Client: The target is the CoA-binding protein of Bradymonas sediminis: MNDAQITELLKKSKNVAVVGASTNPDKSSHKIPAYLLRSGFNIIPVHPKAEEIFGQRAYPSLQDIPVPVDIVDIFRPEPEIPDIAREAIAINAPVVWVQKGLKSQEAAQIAKDAGVTYFEDVCLGATVKRLGLGPDGDAK

The starting nanobody, numbered sequentially, is: QVQLQESGGGLVQAGGSLRLSCAASGSSVKYNDVTWYRQAPGKQREWVATMEFNGSTNYASSVEGRFTLSRDNAKNTVYLQMNSLKPEDTAVYYCNLEKRDDEYWGQGTQVTVSS

Backbone model:
Amino acid sequence: MNDAQITELLKKSKNVAVVGASTNPDKSSHKIPAYLLRSGFNIIPVHPKAEEIFGQRAYPSLQDIPVPVDIVDIFRPEPEIPDIAREAIAINAPVVWVQKGLKSQEAAQIAKDAGVTYFEDVCLGATVKRLGLGPDGDAK
Amino acid sequence: QVQLQESGGGLVQAGGSLRLSCAASGSSVKYNDVTWYRQAPGKQREWVATMEFNGSTNYASSVEGRFTLSRDNAKNTVYLQMNSLKPEDTAVYYCNLEKRDDEYWGQGTQVTVSS
């Protein structure tokens, strides 16, 4: 996808499920979703125990989310990513986004076979900022 | 079952260097976040630095540029290289490993920086 296609996709996206969201504000898996929330996305944390993160109701699994999910954003170790991609497909999420530092050839193939848009090893928050879609468009 | 062993603390003069080690057993530093905290007597425990499982590192402003995290996955160990040490860095340094919902703590290693 080129930048124009990614921009169109992000502008149409509202509900972002964050698998591996953290309650610890010093972690990327807290900071990046918090930035996305300030950017106007509806952030849905997925966490096995926490009931709330960033002031947003958290769910224990993707299947528990009661609204359509536009993007499944993944902050989990690489061996877990293929199963998360399968869960994203099962809930009809059109986009799987694997965060910076993480790759999975298996998850990429799973997404390709299902016709799901797939990104890996790229920060969603940085992409939103780079494309001018952040809180004020320009950080100035 | 998860156990953390800190080592490498000691007495050093201001401007000196130390390398702390956090050796883990029962869980992997490759797939879990490892954090250093420190606590001086009579003060609250302070976050120092985090090695996230994806390789990202984050530092408290008081140590950024002086402290560096690294890890050796084969030895299952995270290191904190502490350079340009100051008397205010004097504390017990604790290693923390976060595995999903659970945190595990080491017993700490004393770092003392004399002027």

Consultant: All structures and effects on binding here are a model's predictions, not measurements.

Client: Is serine in place of the binder's Asn54 a predicted improvement or regression?

Consultant: An improvement, and it becomes the working design. In CDR2, Asn54 hydrogen-bonds to the backbone of target Lys100 and lies against Gly101 and Leu102. Serine keeps only the Leu102 contact, so a small side chain may matter more here than that bond.

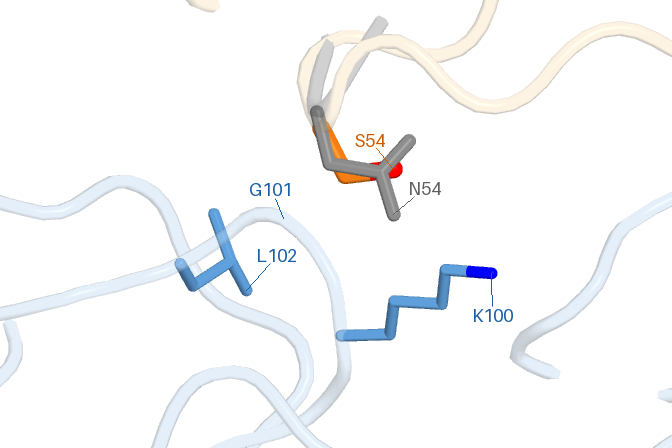
Serine in place of Asn54 beside target Lys100, Gly101 and Leu102, with the old side chain gray, the new orange and the target blue. Dashes in these pictures mark polar contacts in a single prediction; the text follows the consensus of the predictions, so the two can differ.

Client: Are threonine in place of Glu52 and alanine in place of Asp101 deleterious to binding?

Consultant: Yes, severely by prediction, and no reliable pose emerges. Glu52 in CDR2 rests against target Lys27 and hydrogen-bonds to target Ser28, including its backbone. Asp101 in CDR3 forms a salt bridge with target Lys49. Both acids go together, so neither can be singled out.

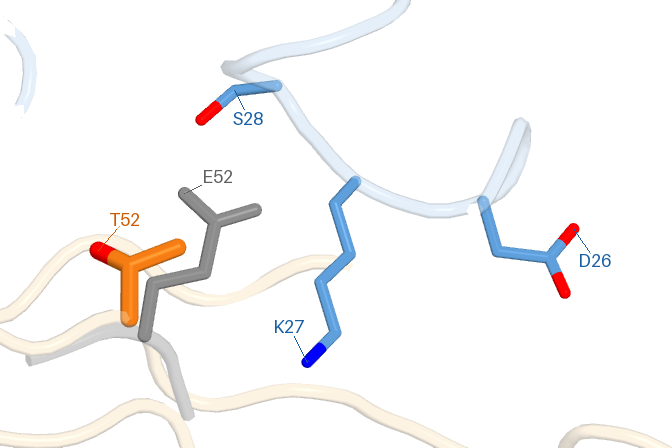
Threonine in place of Glu52, near target Asp26, Lys27 and Ser28.

Client: Does a variant with threonine in place of the binder's Ser28 and tyrosine in place of Asp101 outperform the working design?

Consultant: It is predicted to, and both mutations carry forward. Position 28 in CDR1 makes no lasting contact either way. Tyr101 trades the Lys49 salt bridge for packing against target His47 and Pro48, whose rings plausibly suit an aromatic neighbor. Binder Arg100 also gains a salt bridge with target Glu80.

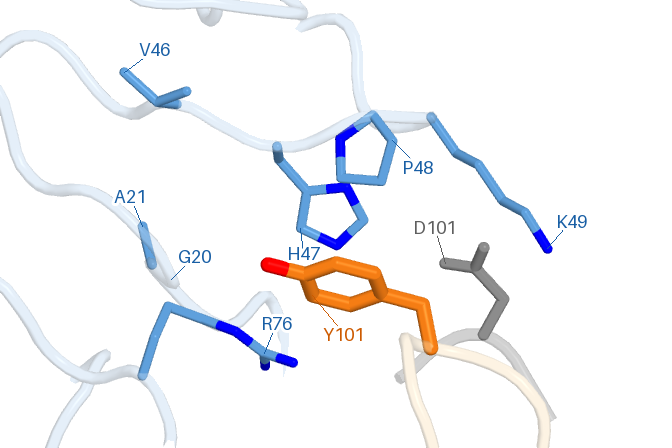
Tyrosine in place of Asp101, near target His47, Pro48 and Lys49.

Client: Do threonine in place of Ser54 and glycine in place of Tyr101 improve or worsen binding?

Consultant: The prediction is a regression. Thr54 still meets target Leu102, but glycine, lacking a side chain, only grazes target His47 and leaves Pro48. Binder Ser56 also loses a hydrogen bond to target Ser28. Either mutation could contribute.

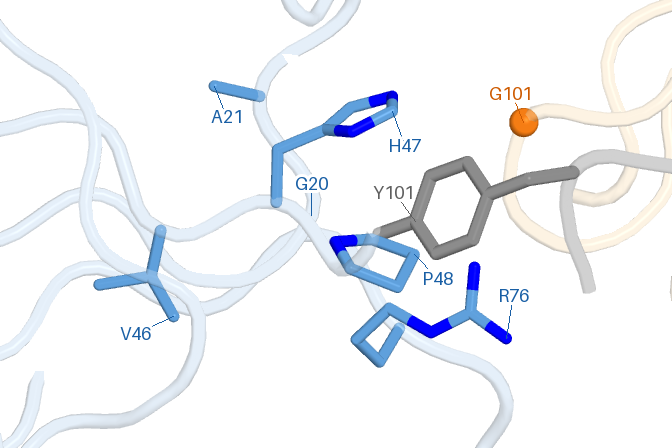
Glycine in place of Tyr101, near target His47 and Pro48.

Client: Is it harmful to put serine in place of Glu52, glycine in place of Arg100 and asparagine in place of Tyr101?

Consultant: Very harmful in the model, which cannot settle on a pose. The variant gives up the glutamate bonding to target Ser28, the arginine pairing with target Glu80 and the ring against target His47 and Pro48 all at once.

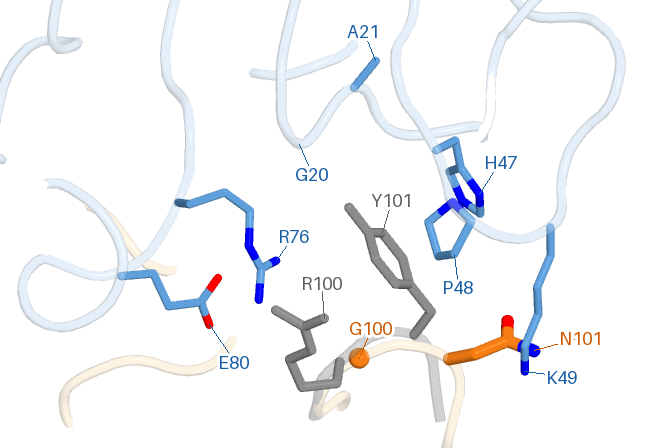
Asparagine in place of Tyr101 and glycine in place of Arg100, laid onto the earlier design's pose near target His47, Pro48, Arg76 and Glu80.

Client: Would glycine in place of Asp102 beat the working design?

Consultant: No, its predicted binding is far worse. This CDR3 aspartate only brushes target Lys49, too little to explain the drop. With glycine, Arg100 presses against target Arg76, Tyr101 leaves target His47, and Ser56 loses its bond. Added flexibility may unsettle the loop.

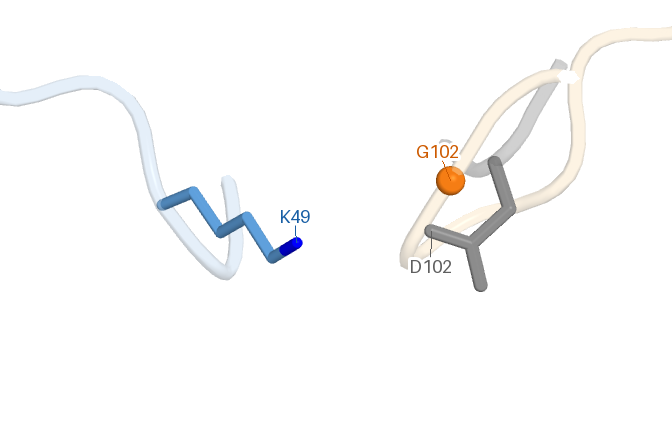
Glycine in place of Asp102, near target Lys49.

Client: Are aspartate in place of Glu98 and tyrosine in place of Arg100 a gain or a loss?

Consultant: Neither; the variant is predicted on par and is not kept. Asp98 in CDR3 preserves the salt bridge to target Lys27. Tyr100 gives up the one to target Glu80, but removes a positive charge beside target Arg76 and hydrogen-bonds to the target backbone at Gly20, Ala21 and Val46. Losses elsewhere, including Glu52's packing on Lys27 and Tyr101's on His47, may offset this.

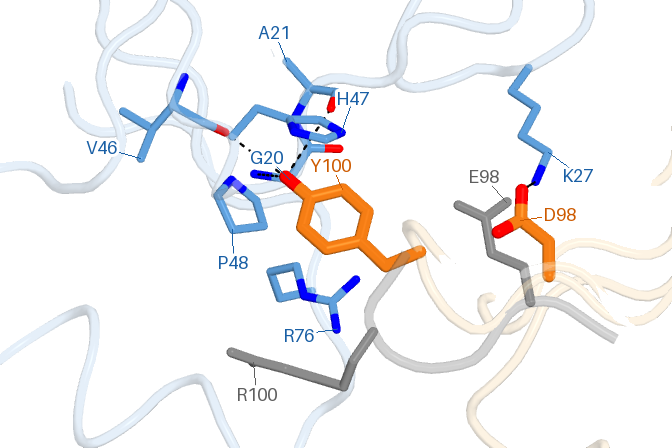
Tyrosine in place of Arg100 and aspartate in place of Glu98, near target Gly20, Ala21, Lys27, Val46 and Arg76.

Client: Do threonine in place of Glu98 and asparagine in place of Arg100 hurt binding?

Consultant: No, they are predicted to be neutral, and the working design stands. Thr98 holds target Lys27 by a hydrogen bond instead, while Asn100 hardly reaches target Arg76 or Glu80. Neither salt bridge seems indispensable, perhaps because removing arginine also relieves repulsion from Arg76.

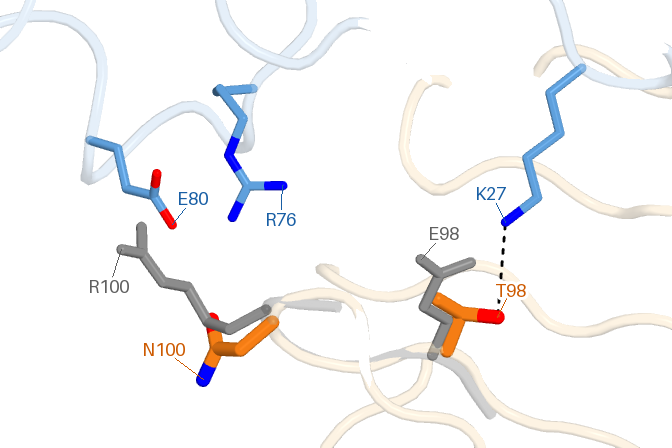
Asparagine in place of Arg100 and threonine in place of Glu98, near target Lys27, Arg76 and Glu80.

Client: Does threonine in place of Ser54, on its own, come out ahead?

Consultant: No, it underperforms in the prediction. The contact with target Leu102 remains, but Ser56 again loses its bond to target Ser28. The extra methyl may nudge CDR2, and it could account for the earlier decline alongside Gly101 in the binder.

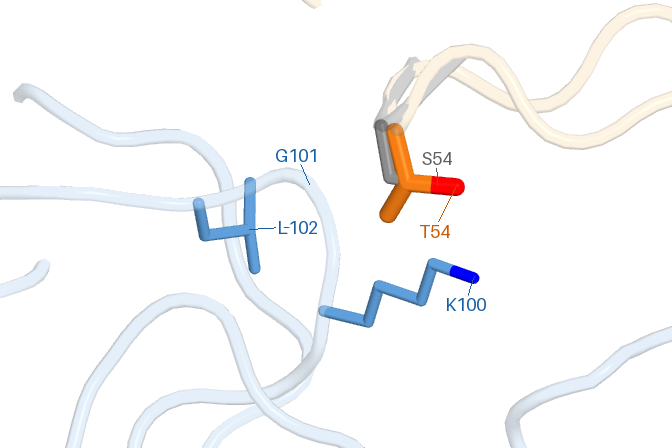
Threonine in place of Ser54, beside target Lys100, Gly101 and Leu102.

Client: Are arginine in place of Tyr31 and histidine in place of Ser54 an improvement or a regression?

Consultant: A large predicted regression. In CDR1, Tyr31 covers target Pro77 and Pro79, whereas arginine touches only Pro79. His54 adds contact with target Gly101 and bonds to target Ser28, while Ser56 loses its own bond there. Poorer proline packing, bulk at 54 or both may be responsible.

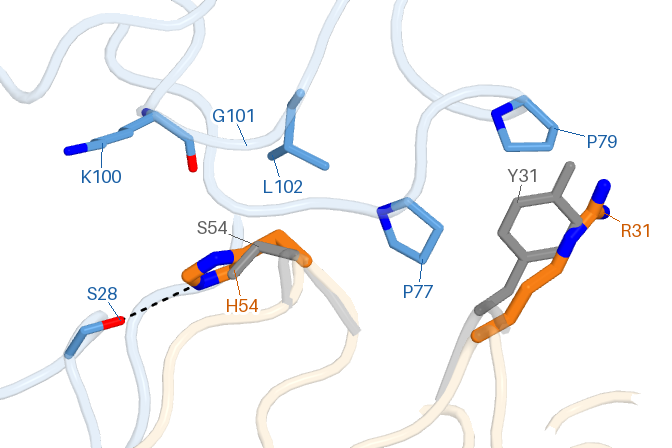
Histidine in place of Ser54 and arginine in place of Tyr31, near target Ser28, Pro77, Pro79, Gly101 and Leu102.

Client: Is glutamate in place of Ser54 deleterious?

Consultant: Yes, strongly so in the model. It touches target Gly101 as well as Leu102, but gains no salt bridge, and Ser56's bond disappears again. A longer, charged side chain seems ill suited to this nonpolar spot.

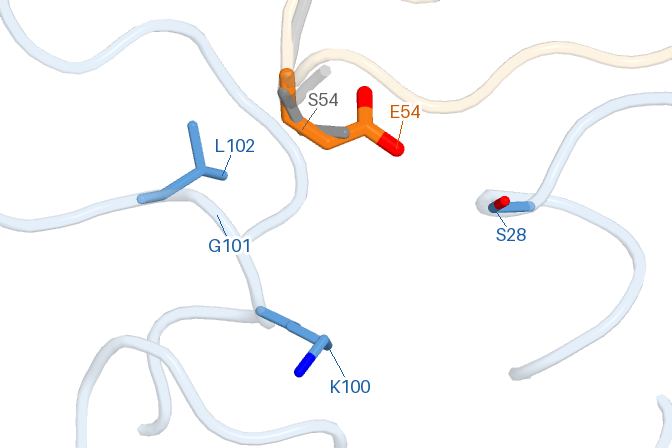
Glutamate in place of Ser54, near target Ser28, Lys100, Gly101 and Leu102.

Client: With arginine in place of Lys30, histidine in place of Phe53 and lysine in place of Thr57, does the variant outperform the working design?

Consultant: By prediction it does, and all three carry forward. Lys30 in CDR1 has no stable partner, whereas arginine forms a salt bridge with target Glu78. His53 in CDR2 keeps phenylalanine's packing on target Arg76, Pro77 and Leu102, and its polar ring hydrogen-bonds to the backbone of target Phe75. Position 57 stays out of steady contact. Tyr31 leaves Pro77, while Tyr101 reaches Arg76. The new polar links are plausible causes, though neither is isolated.

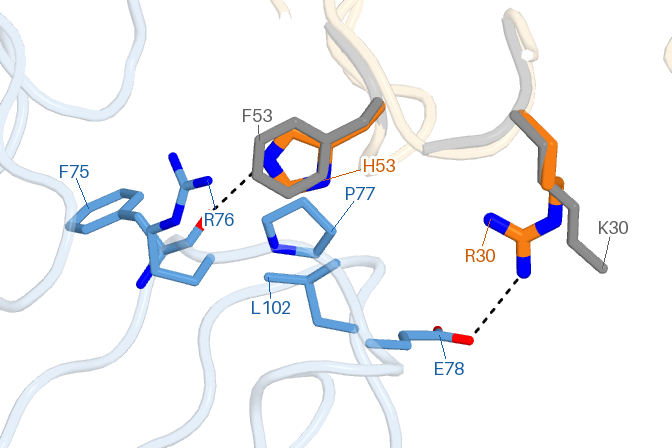
Histidine in place of Phe53 and arginine in place of Lys30, near target Phe75, Arg76, Pro77, Glu78 and Leu102.

Client: Is binding better or worse with glycine in place of Arg30, serine in place of Asp33 and phenylalanine in place of Tyr101?

Consultant: Much worse as computed, with no dependable pose. CDR1 loses the charges that pair Arg30 with target Glu78 and Asp33 with target Lys27. Position 101 loses only a hydroxyl, but its share cannot be separated.

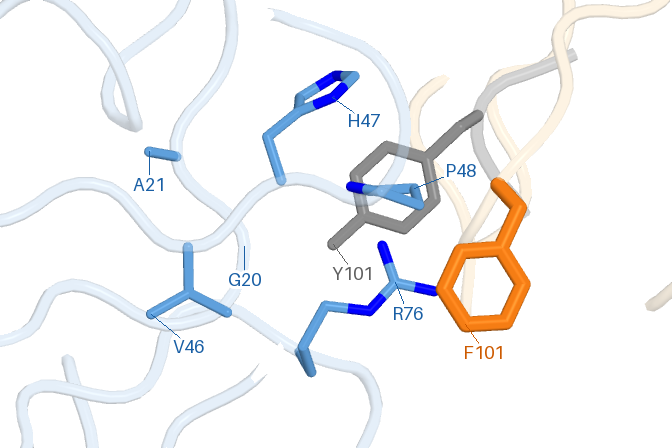
Phenylalanine in place of Tyr101, near target His47, Pro48 and Arg76.

Client: Are methionine in place of Arg100 and arginine in place of Tyr101 detrimental?

Consultant: Yes, a steep decline is predicted. Met100 loses the salt bridge to target Glu80 and only skims target Arg76. Arg101 keeps target His47 but leaves Pro48 and Arg76 for the like-charged target Lys49. Since earlier variants tolerate replacing Arg100, I suspect position 101, without proof.

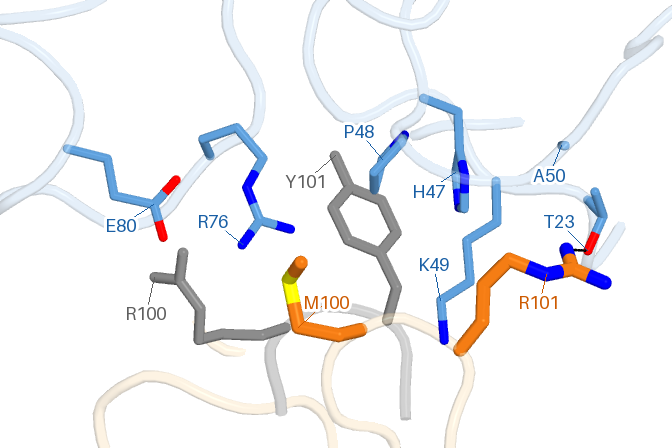
Arginine in place of Tyr101 and methionine in place of Arg100, near target His47, Pro48, Lys49, Arg76 and Glu80.

Client: Do arginine in place of Tyr31 and valine in place of Glu52 surpass the working design?

Consultant: No, the prediction falls far short, and the pose is uncertain. The ring against target Pro79 is gone, and valine's side chain cannot reproduce glutamate's hydrogen bonds to target Ser28.

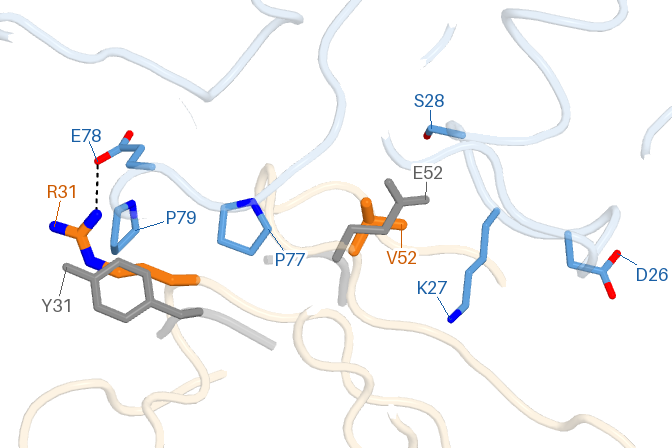
Valine in place of Glu52 and arginine in place of Tyr31, near target Lys27, Ser28, Pro77 and Pro79.

Client: Which design is best overall?

Consultant: The one with Thr28, Arg30, His53, Ser54, Lys57 and Tyr101, which has a confidently modelled interface and is predicted to bind far better than the start: QVQLQESGGGLVQAGGSLRLSCAASGSTVRYNDVTWYRQAPGKQREWVATMEHSGSKNYASSVEGRFTLSRDNAKNTVYLQMNSLKPEDTAVYYCNLEKRYDEYWGQGTQVTVSS

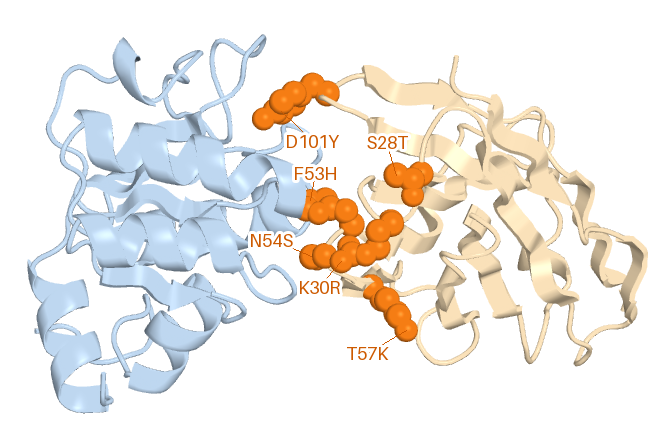
The final complex, with the target pale blue, the binder pale orange and side chains differing from the start as orange spheres.

Client: What does this target want from a binder?

Consultant: The predictions favor acidic binder residues Asp33 and Glu52 around target Lys27 and Ser28, with framework Trp47 against target Asp26. Every variant replacing either acid loses its pose, though always alongside other mutations. They also favor rings: Tyr31 on target Pro79, His53 by target Phe75 to Pro77, and Tyr101 on target His47, Pro48 and Arg76. At the edges, Arg30 pairs with target Glu78, and Asp102 now pairs with target Lys49. Positions 98 and 100 tolerate some alternatives.

Position 54 does best with little serine. Avoid asparagine, threonine or glutamate there and glycine at 102, and be wary of arginine in place of either interface tyrosine.